# Computational notebook: nanobody mutations against an RRAB domain protein

The surface covered by the binder is a mixed patch: neighboring strands offer aromatic rings beside acidic side chains, and a helix at the edge adds both greasy and charged groups. It belongs to the regulator of ribonuclease activity B domain-containing protein from Halarcobacter, possibly one domain of it.

Target sequence: MEKNIKKFFNETAKENNLNLNNKLSWGFYFSHKQSDNLQEAKNLLDPNRYSSSEIIFENKTYYLCVEEISVHNVDSLYNRCKEFQTLAEKLHINSFDGFDVEEIAVS

On the strands, Y29, Y63 and F99 supply rings, I56 and C65 add smaller nonpolar surface, and E58, D97, D100 and E102 supply negative charge. The helix contributes N4, K7, F8 and E11, with E15 in the loop just beyond. Everything below, structures and outcomes alike, was computed; nothing was measured in an assay.

The binder is a nanobody, a single antibody domain that usually binds through three loops, CDR1, CDR2 and CDR3. Its residues are numbered sequentially along the chain.

Starting binder sequence: DVQLVESGGGSVQAGGSLRLSCAASGKTSRIYLMGWFRQAPGKEREGVAAGQKLSGDTYYADSVKGRFTVSLDNAENTVYLQMNSLKPEDTALYYCAAGVPVGFRFNKPFLYKYWGQGTQVTVSS

Predicted starting complex, target first:
């Protein structure tokens, strides 16, 4: 996990011309066979920190998709991913599947 | 955006080999995961193999371990799937997929933002 996050910030953000000083849309994903455990996680999310959270059903599996609009660096993103991994373990969620990032659209 | 173009599909007898390739074009520097899914008629799409651009790690479904090899060419943004010892059960439409997430699993379709049109692999007995 940490090695991949470091490579992301050192190589991929630079290659994408991502401005890491800007707020970006960070997505975080969980998967589980049932929706109940994901709904419990969703209910625990701080609504002041996360701009959206949505449970979807695809291919007989439920996913919780969480969006955070913020600035991250290596340390803060690592800590966020560890928080979510711990949350998944506490709530017996099958998997925390990782993160992605996108630039926020500007009209 | 990102476009994925697959090639290399076809028909082969059991025990044979095929090599699939998939070239990514467009805003490819955000692609950290490239891989292959397959779907036979009436079945769910399943993950086959994937490579992680950042770590160089590779992942395989149990049903293909030892027979299939995935490789990434980061300079060309291309993923390959070498399929050896093919079986009739490998018959499927094979999709190239590319994802942004730095994840712990490779086999979840929703993690992949970009998808190819698919290339047919048919293995006859």
């Amino acid at each position: 996990m940490e090695k991949n996050i470091k490579k992301f910030f050192n190589e991929t953000a630079k290659e994408n011309n991502l401005n890491l000083n800007n707020k970006l849309s960070w997505g975080f994903y969980f998967s589980h066979k049932q929706s109940d455990n994901l709904q419990e996680a969703k209910n625990l999310l701080d609504p002041n920190r996360y701009s959206s959270s949505e449970i979807i059903f695809e291919n007989k599996t439920y996913y919780l998709c969480v969006e955070e609009i913020s600035v991250h660096n290596v340390d803060s993103l690592y800590n966020r991913c560890k928080e979510f991994q711990t949350l998944a373990e506490k709530l017996h969620i099958n998997s925390f599947d990782g993160f992605d990032v996108e630039e926020i659209a500007v009209s | 955006d990102v476009q994925l173009v697959e090639s290399g599909g076809g028909s082969v007898q059991a025990g044979g080999s095929l090599r699939l390739s998939c070239a990514a074009s467009g805003k490819t520097s955000r692609i950290y995961l490239m891989g292959w899914f397959r779907q036979a008629p009436g079945k769910e799409r399943e993950g086959v193999a994937a490579g992680q651009k950042l770590s160089g790690d590779t992942y395989y479904a149990d049903s293909v371990k030892g027979r299939f090899t995935v490789s990434l060419d980061n300079a060309e943004n291309t993923v390959y799937l070498q399929m050896n010892s093919l079986k009739p059960e490998d018959t499927a439409l094979y999709y190239c997929a590319a994802g942004v997430p730095v994840g712990f699993r490779f086999n979840k379709p929703f993690l992949y933002k970009y998808w190819g049109q698919g290339t047919q692999v048919t293995v006859s007995s």

The starting design was the first reference. The model did not settle on a trustworthy placement for it, so its contacts could not be assigned to individual residues.

## Design 1: S55W/F110L

S55 sits in CDR2 and F110 in CDR3. When S55W/F110L was introduced into the reference, predicted binding to the target was weakened, and the starting design stayed the reference. The pair put a large ring in place of a small polar side chain and removed a ring from CDR3. Neither version had a reliable placement, so the contacts explain nothing here, and the two effects cannot be separated.

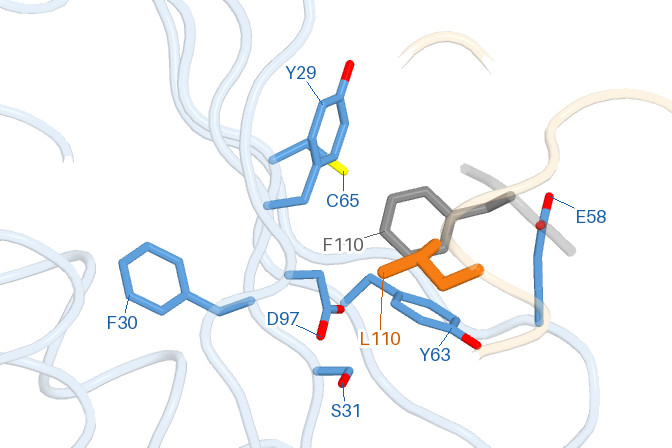
Close-up of F110L, with the old side chain in gray, the new one in orange and target residues, including Y29, E58, Y63 and D97, in blue. Each close-up shows one of several predicted models, with close polar atoms joined by dashes; the text follows the consensus of the predictions, so the two can differ.

## Design 2: R30E/S55N

This design paired a CDR1 mutation, R30E, with a CDR2 mutation, S55N. It was the R30E/S55N variant whose binding was assessed here, and that binding was predicted to be weaker than the reference's. The starting design was kept. R30E reversed a charge, which may matter on a target patch rich in acids, while S55N was a modest polar swap. With no dependable pose, that remains a guess.

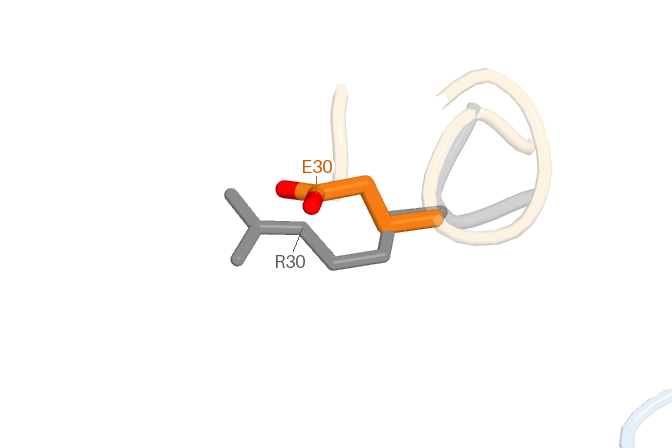
Close-up of R30E, with the old binder laid onto the new pose and no target residue close enough to be drawn.

## Design 3: R30K

Here R30 in CDR1 changed alone. R30K probably impaired binding, according to the prediction, and the reference did not change. Lysine keeps arginine's positive charge, so loss of charge cannot be the reason. Arginine's larger charged group may suit the position better, but no settled contacts were available to show it.

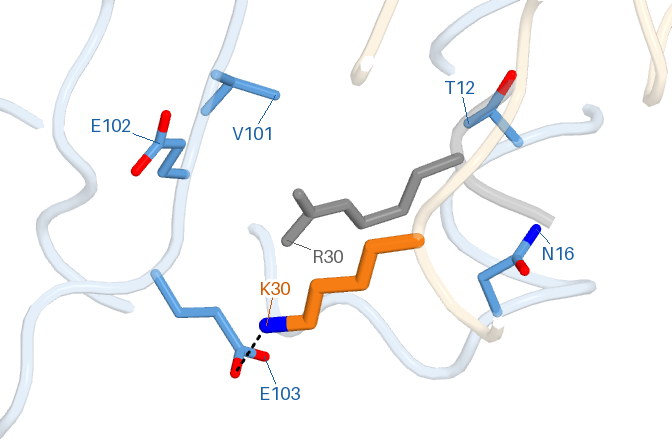
Close-up of R30K, with target residues T12, N16, V101, E102 and E103 drawn.

## Design 4: R30G

R30G removed the whole side chain at the same CDR1 position. The variant looked like a worse binder than the reference in the prediction, so the starting design was retained. Glycine has neither the charge nor the reach of arginine, and it also makes the backbone more flexible. Either could have contributed, though the unresolved pose does not say which.

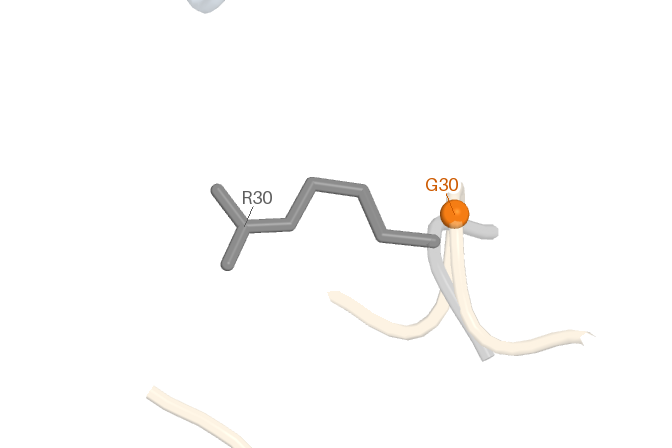
Close-up of R30G, with the old binder laid onto the new pose and no target residue close enough to be drawn.

## Design 5: Y32I/F110V

Y32I lies in CDR1 and F110V in CDR3. Carrying both, the binder was predicted to form an interaction with the target weaker than the reference's, and neither mutation was carried forward. Each replaced an aromatic ring with a smaller, branched nonpolar side chain. Lost ring surface is a plausible cause, but there were no reliable contacts to test it, and the pair leaves the responsible position open.

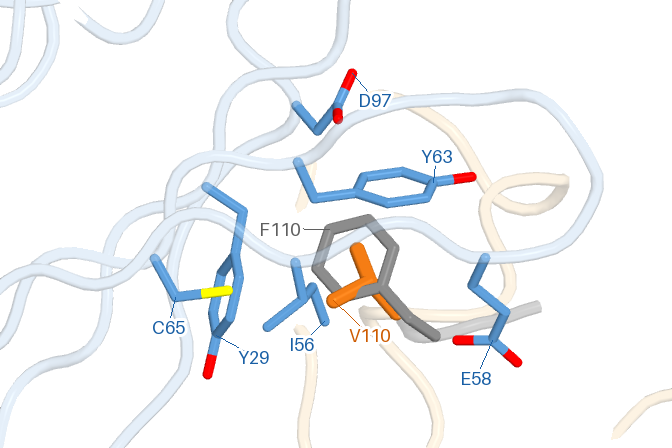
Close-up of F110V, with target residues Y29, I56, E58, Y63, C65 and D97 drawn.

## Design 6: P101D

P101 is near the start of CDR3. When P101D was introduced into the reference, predicted binding was weakened, and proline was kept. Aspartate added a negative charge and gave up proline's rigid, nonpolar ring. On a surface with several acids the added charge may have been unwelcome, although no confident contact confirmed that it faced one.

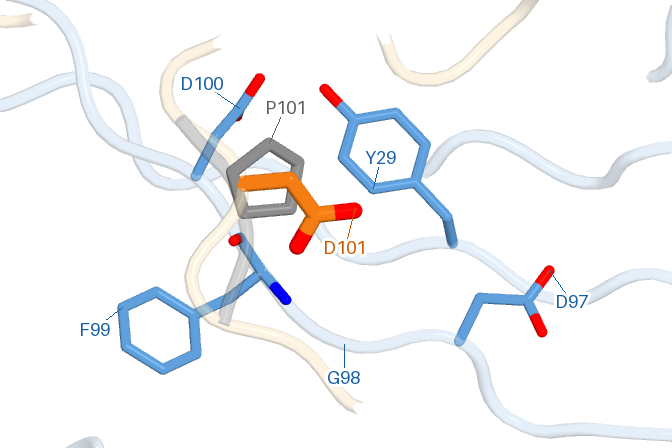
Close-up of P101D, with target residues Y29, D97, G98, F99 and D100 drawn.

## Design 7: F110A

This design changed F110 in CDR3 by itself. It was the F110A variant whose binding was assessed, and that binding was predicted to be weaker than the reference's. Phenylalanine stayed. Alanine keeps only a small stub of the side chain, so the loss of nonpolar bulk is a reasonable suspect. As a single mutation, it ties the predicted loss to this position, even without a settled pose to show the mechanism.

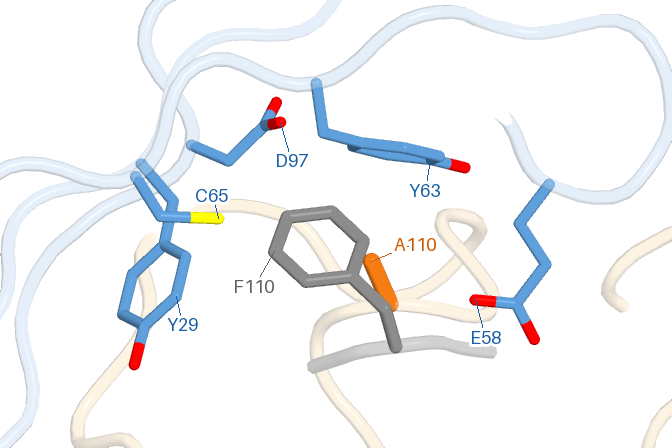
Close-up of F110A, with target residues Y29, E58, Y63, C65 and D97 drawn.

## Design 8: F104V

F104 sits in the middle of CDR3. F104V probably impaired binding, by the model's estimate, and the starting design remained the reference. Valine is nonpolar like phenylalanine but smaller and without a ring. Whether that difference acted at the target or within the loop could not be read from an unresolved pose.

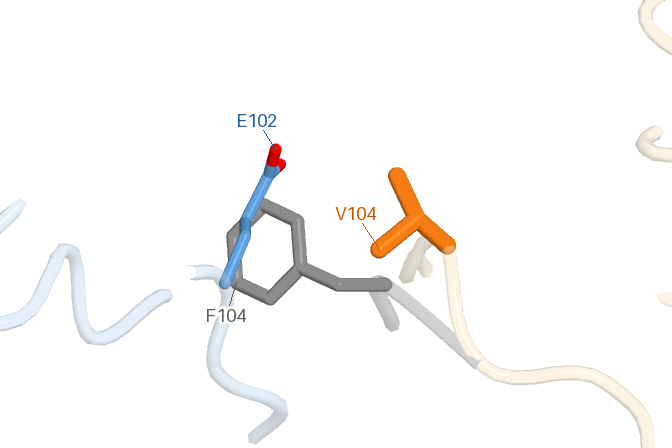
Close-up of F104V, with the old binder laid onto the new pose and target residue E102 drawn.

## Design 9: R105Y/K113Y

Both mutations were in CDR3, with K113 close to its end. The R105Y/K113Y variant looked like a worse binder than the reference in the prediction, and both original residues were kept. The pair exchanged two positive charges for two neutral rings. Against an acidic patch, the lost charge may have cost something, but the contacts were unresolved and the two positions were not tested apart.

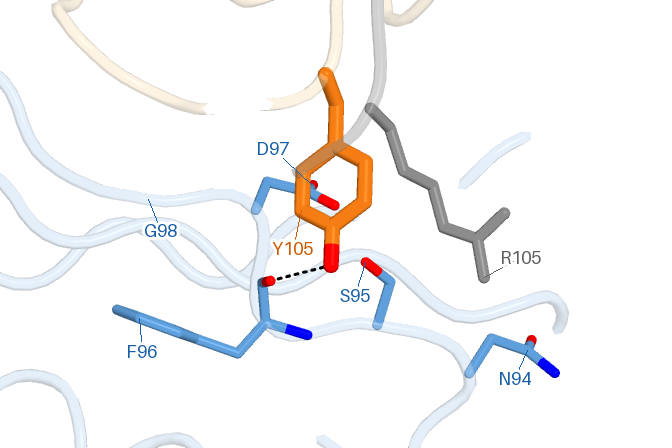
Close-up of R105Y, with target residues N94, S95, F96, D97 and G98 drawn.

## Design 10: Y32Q/F104Y

Y32Q altered CDR1 and F104Y altered CDR3. Carrying both, the binder was predicted to interact with the target more weakly than the reference did, and the starting design was kept. Glutamine replaced a ring with a polar chain, whereas tyrosine kept the ring at position 104 and added a hydroxyl. No reliable contacts explained the result or assigned it to one of the two.

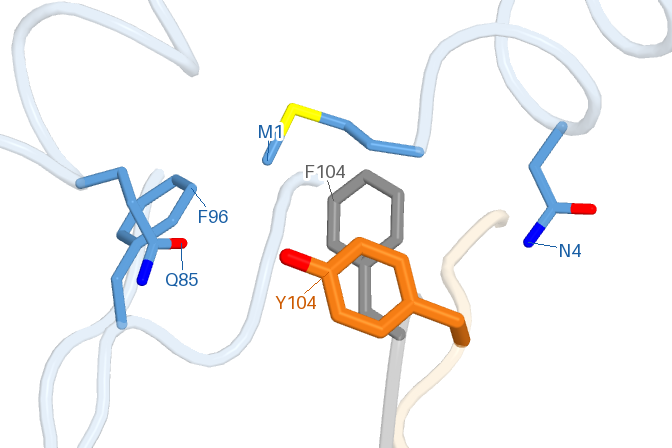
Close-up of F104Y, with the old binder laid onto the new pose and target residues M1, N4, Q85 and F96 drawn.

## Design 11: V100T/L111Y

These two CDR3 mutations lay at opposite ends of the loop. When V100T/L111Y was introduced into the reference, predicted binding was improved by a large margin, and both mutations were carried forward in the new reference.

The model now gave a placement whose contacts could be read. T100 hydrogen-bonded to target D100. Y111 lay against target Y29, Y63 and D97 and hydrogen-bonded to D97. The old contacts were unknown, so no direct comparison was possible. Both new side chains carry a hydroxyl where valine and leucine had none, which probably suits these acids. The mutations came together, so neither can claim the gain.

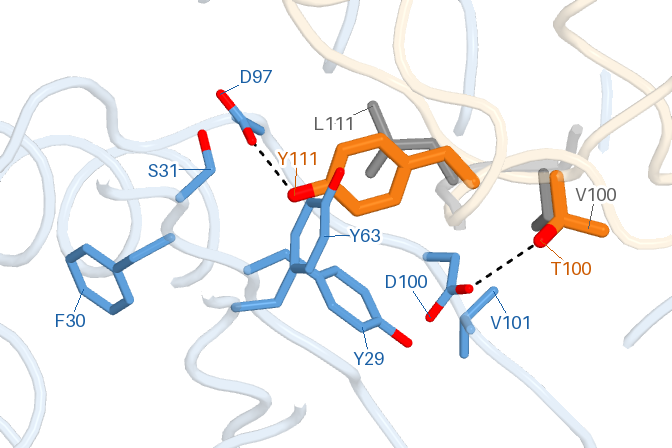
Close-up of V100T/L111Y, with target residues including Y29, Y63, D97 and D100 drawn.

## Design 12: S29D/F104K

S29D was in CDR1 and F104K in CDR3. It was the S29D/F104K variant whose binding was assessed, and that binding was predicted to be weaker than the reference's. Both mutations were dropped.

In the reference, S29 touched target N17 and hydrogen-bonded to it through both side chain and backbone. D29 kept a hydrogen bond to N17 but came close to E15, another negative charge. F104 had packed against target D97; K104 lost that packing and kept only the backbone pairing with D97. Binder K108 gained a hydrogen bond to target T61. Repulsion between D29 and E15 is a likely contributor, though the pair does not isolate it.

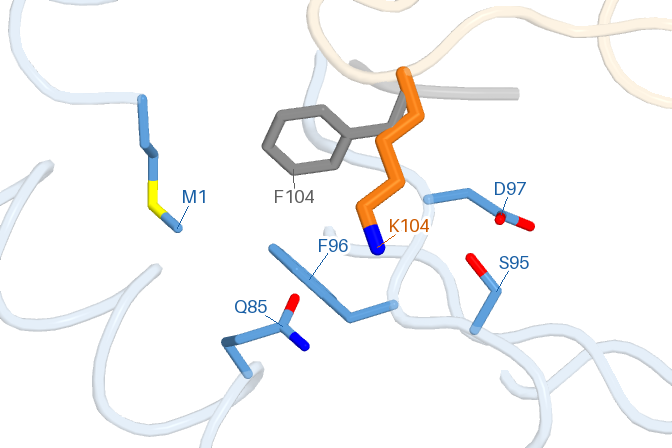
Close-up of F104K, with target residues M1, Q85, S95, F96 and D97 drawn.

## Design 13: Y32K/F104A

Y32K changed CDR1 and F104A changed CDR3. The pair probably improved binding, according to the prediction, and both mutations joined V100T/L111Y in the new reference.

Y32 had rested on target F8 and hydrogen-bonded to T12. K32 still lay along F8 but exchanged the T12 bond for a salt bridge with E15. A104 gave up the side-chain packing on D97 while keeping the backbone pairing there. Elsewhere, S29 moved against E15, V102 reached F8 and K108 bonded to T61, while R30 lost L18 and R105 lost its hydrogen bond to S95. The new opposite-charge pairing at E15 may have helped, but the two mutations were not separated.

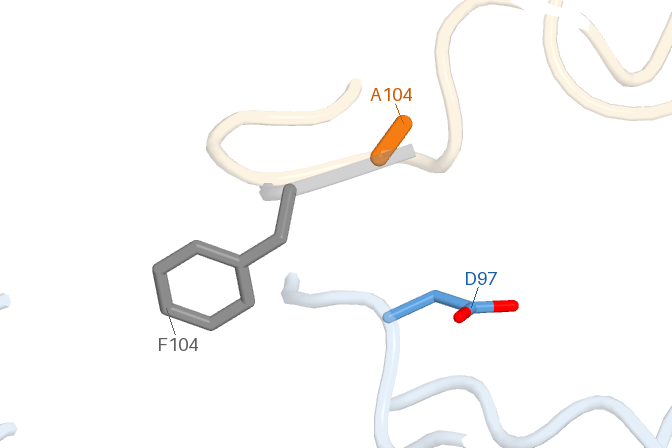
Close-up of F104A, with the old binder laid onto the new pose and target residue D97 drawn.

## Design 14: G103A/F110E

Both mutations fell in CDR3. The G103A/F110E variant looked like a much worse binder than the reference in the prediction, so neither was retained.

F110 had packed against target I56, E58, Y63 and C65. E110 still touched I56 and Y63 but placed its negative charge near that of E58. Residue 103 grazed D97 and G98 both before and after, while V102 lost F8. A charged group in a largely nonpolar contact, close to a like charge, probably fits poorly, though G103A came along with it.

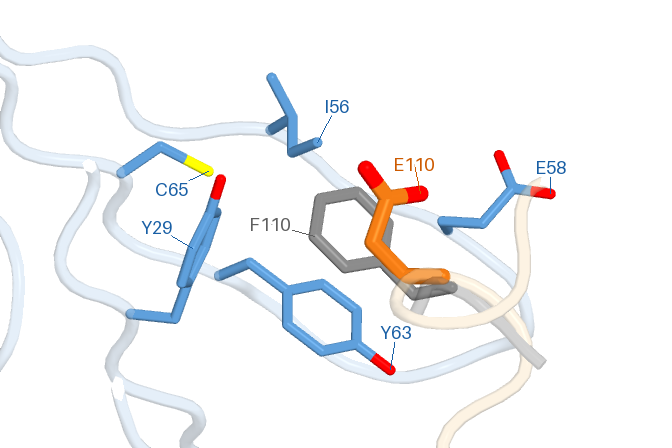
Close-up of F110E, with target residues Y29, I56, E58, Y63 and C65 drawn.

## Design 15: L54M/F110Q

L54M was in CDR2 and F110Q in CDR3. Carrying both, the binder was predicted to form a far weaker interaction with the target than the reference did, and both were rejected.

In the reference, L54 lay against target K7, F8 and E11, with its backbone hydrogen-bonded to K7, while F110 covered I56, E58, Y63 and C65. The new design had no dependable placement, so the fate of those contacts is unknown. Glutamine's polarity may suit the F110 site badly, but L54M could also have contributed.

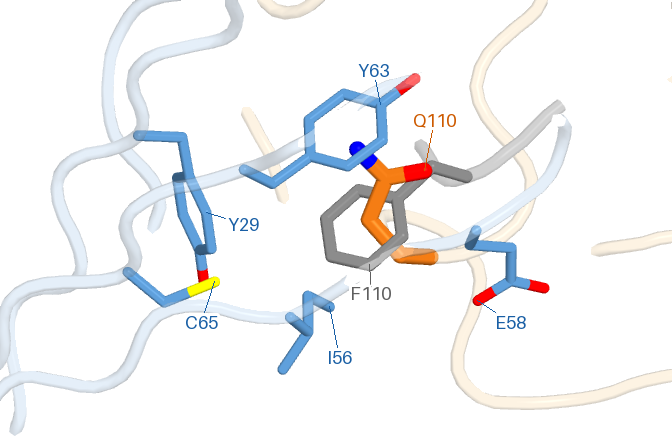
Close-up of F110Q, with target residues Y29, I56, E58, Y63 and C65 drawn.

## Design 16: L54Y/S55N

These mutations were neighbors in CDR2. When L54Y/S55N was introduced into the reference, predicted binding was weakened, and leucine and serine stayed.

Y54 still touched target K7 and E11 but lost F8 and the backbone hydrogen bond to K7. N55 gained a hydrogen bond to N4, where S55 had made only slight contact, and S29 gained one to N17. Those additions evidently did not compensate in the prediction. The bulkier tyrosine may have fitted less well beside the helix, but the pair does not prove it.

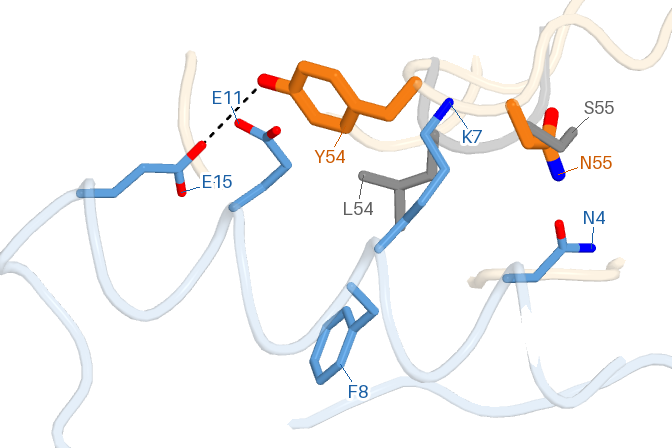
Close-up of L54Y/S55N, with target residues N4, K7, F8, E11 and E15 drawn.

## Design 17: S55R

S55R changed one CDR2 residue. It was the S55R variant whose binding was assessed, and that binding was predicted to be weaker than the reference's. Serine was kept.

R55 lay more fully against target N4 than S55 had, and S29 gained a hydrogen bond to N17, but V102 in CDR3 lost its contact with F8. More contact at position 55 therefore did not bring a better prediction. The long, charged side chain may have disturbed the fit elsewhere, though the contacts give only a partial explanation.

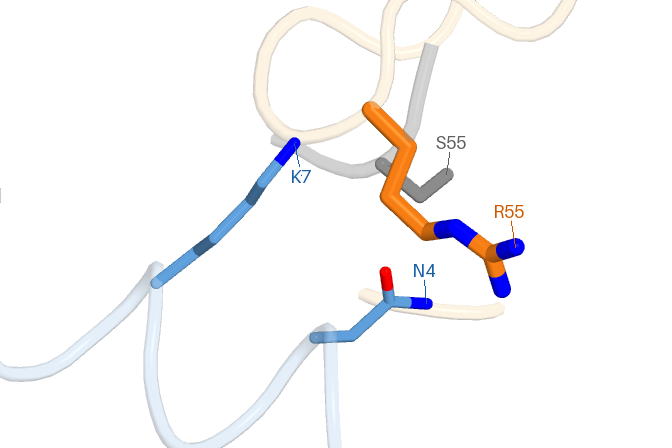
Close-up of S55R, with target residues N4 and K7 drawn.

## Design 18: P101V

This single CDR3 mutation replaced proline with valine. P101V probably improved binding, in the model's estimate, and it was carried forward with V100T/L111Y and Y32K/F104A.

P101 had only grazed target F99 and D100. V101 packed against both and also reached Y29 and G98. Valine's branched nonpolar side chain probably offers a better match to this partly aromatic surface. Because nothing else was mutated, the predicted gain belongs to this change.

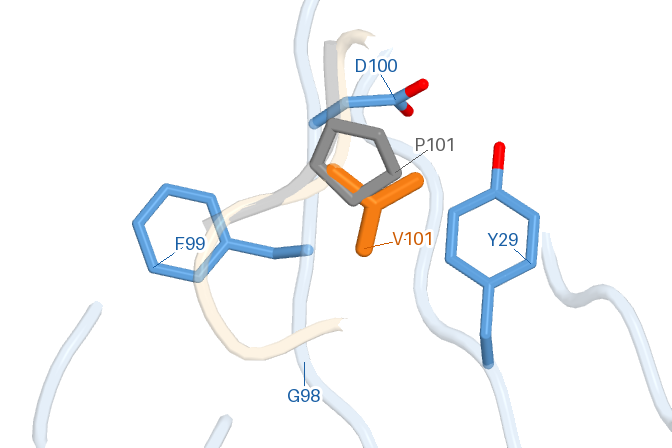
Close-up of P101V, with target residues Y29, G98, F99 and D100 drawn.

## Design 19: L54P/F110W

L54P altered CDR2 and F110W altered CDR3. The L54P/F110W variant looked like a far worse binder than the reference in the prediction, and neither mutation was kept.

P54 left K7, F8 and E11, lost the backbone hydrogen bond to K7 and lay against target N16 and N17 instead. W110 kept I56 and Y63 and gained Y29, but lost E58 and C65. Tryptophan preserved aromaticity, so a ring alone was not enough; its larger size may have been a poor fit. The shift at position 54 could equally have driven the loss.

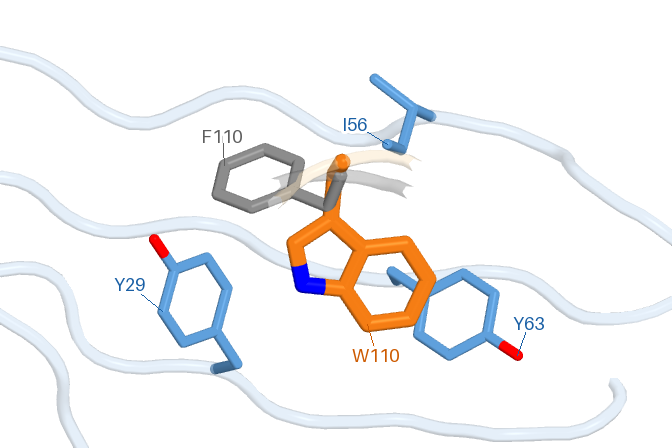
Close-up of F110W, with the old binder laid onto the new pose and target residues Y29, I56 and Y63 drawn.

## The best design

The best design overall was the one reached with P101V. It carried Y32K, V100T, P101V, F104A and L111Y, and its predicted binding was far better than the starting design's.

Final binder sequence: DVQLVESGGGSVQAGGSLRLSCAASGKTSRIKLMGWFRQAPGKEREGVAAGQKLSGDTYYADSVKGRFTVSLDNAENTVYLQMNSLKPEDTALYYCAAGTVVGARFNKPFYYKYWGQGTQVTVSS

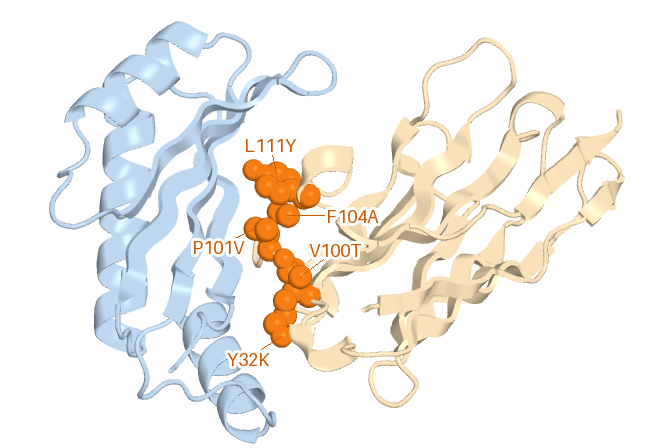
The whole final complex, with the target in pale blue, the binder in pale orange and the side chains that differ from the start shown as orange spheres.

## What this target wants from a binder

The predictions favored a CDR3 that combines nonpolar packing with a few well-placed polar groups. At position 101, valine covered Y29, G98, F99 and D100, and it fared better than proline; aspartate had fared worse than proline in the starting design. Beside it, V102 packed on F8 and F99 and paired with F99 through the backbone. At positions 100 and 111, threonine and tyrosine hydrogen-bonded to D100 and D97, and tyrosine also packed on Y29 and Y63. Their large benefit was seen only as a pair.

Position 110 favored phenylalanine, which filled the site formed by I56, E58, Y63 and C65. Every replacement tried there did worse, but only alanine was tested alone. Small, polar, acidic and oversized side chains are all poor bets, with acids a particular concern beside E58.

Along the helix, the predictions favored leucine at position 54, against K7, F8 and E11; its replacements were always tested with other mutations. Serine at position 55 also outlasted its alternatives, of which only arginine was isolated.

In CDR1, arginine was the best choice tried at position 30, and in the final model it formed a salt bridge with E102. Lysine at position 32 packed on F8, but its earlier salt bridge with E15 was absent from the final model. Its benefit remains tied to F104A, and valine at 104 had fared worse in the starting design, so a small residue there is not a general rule. In the framework, E44 paired with K60.

The broad lesson is to match the acids with positive charge or hydrogen-bonding groups, cover the rings and nonpolar strand residues with well-sized nonpolar side chains, and avoid bringing new negative charge near E15, E58 or D100.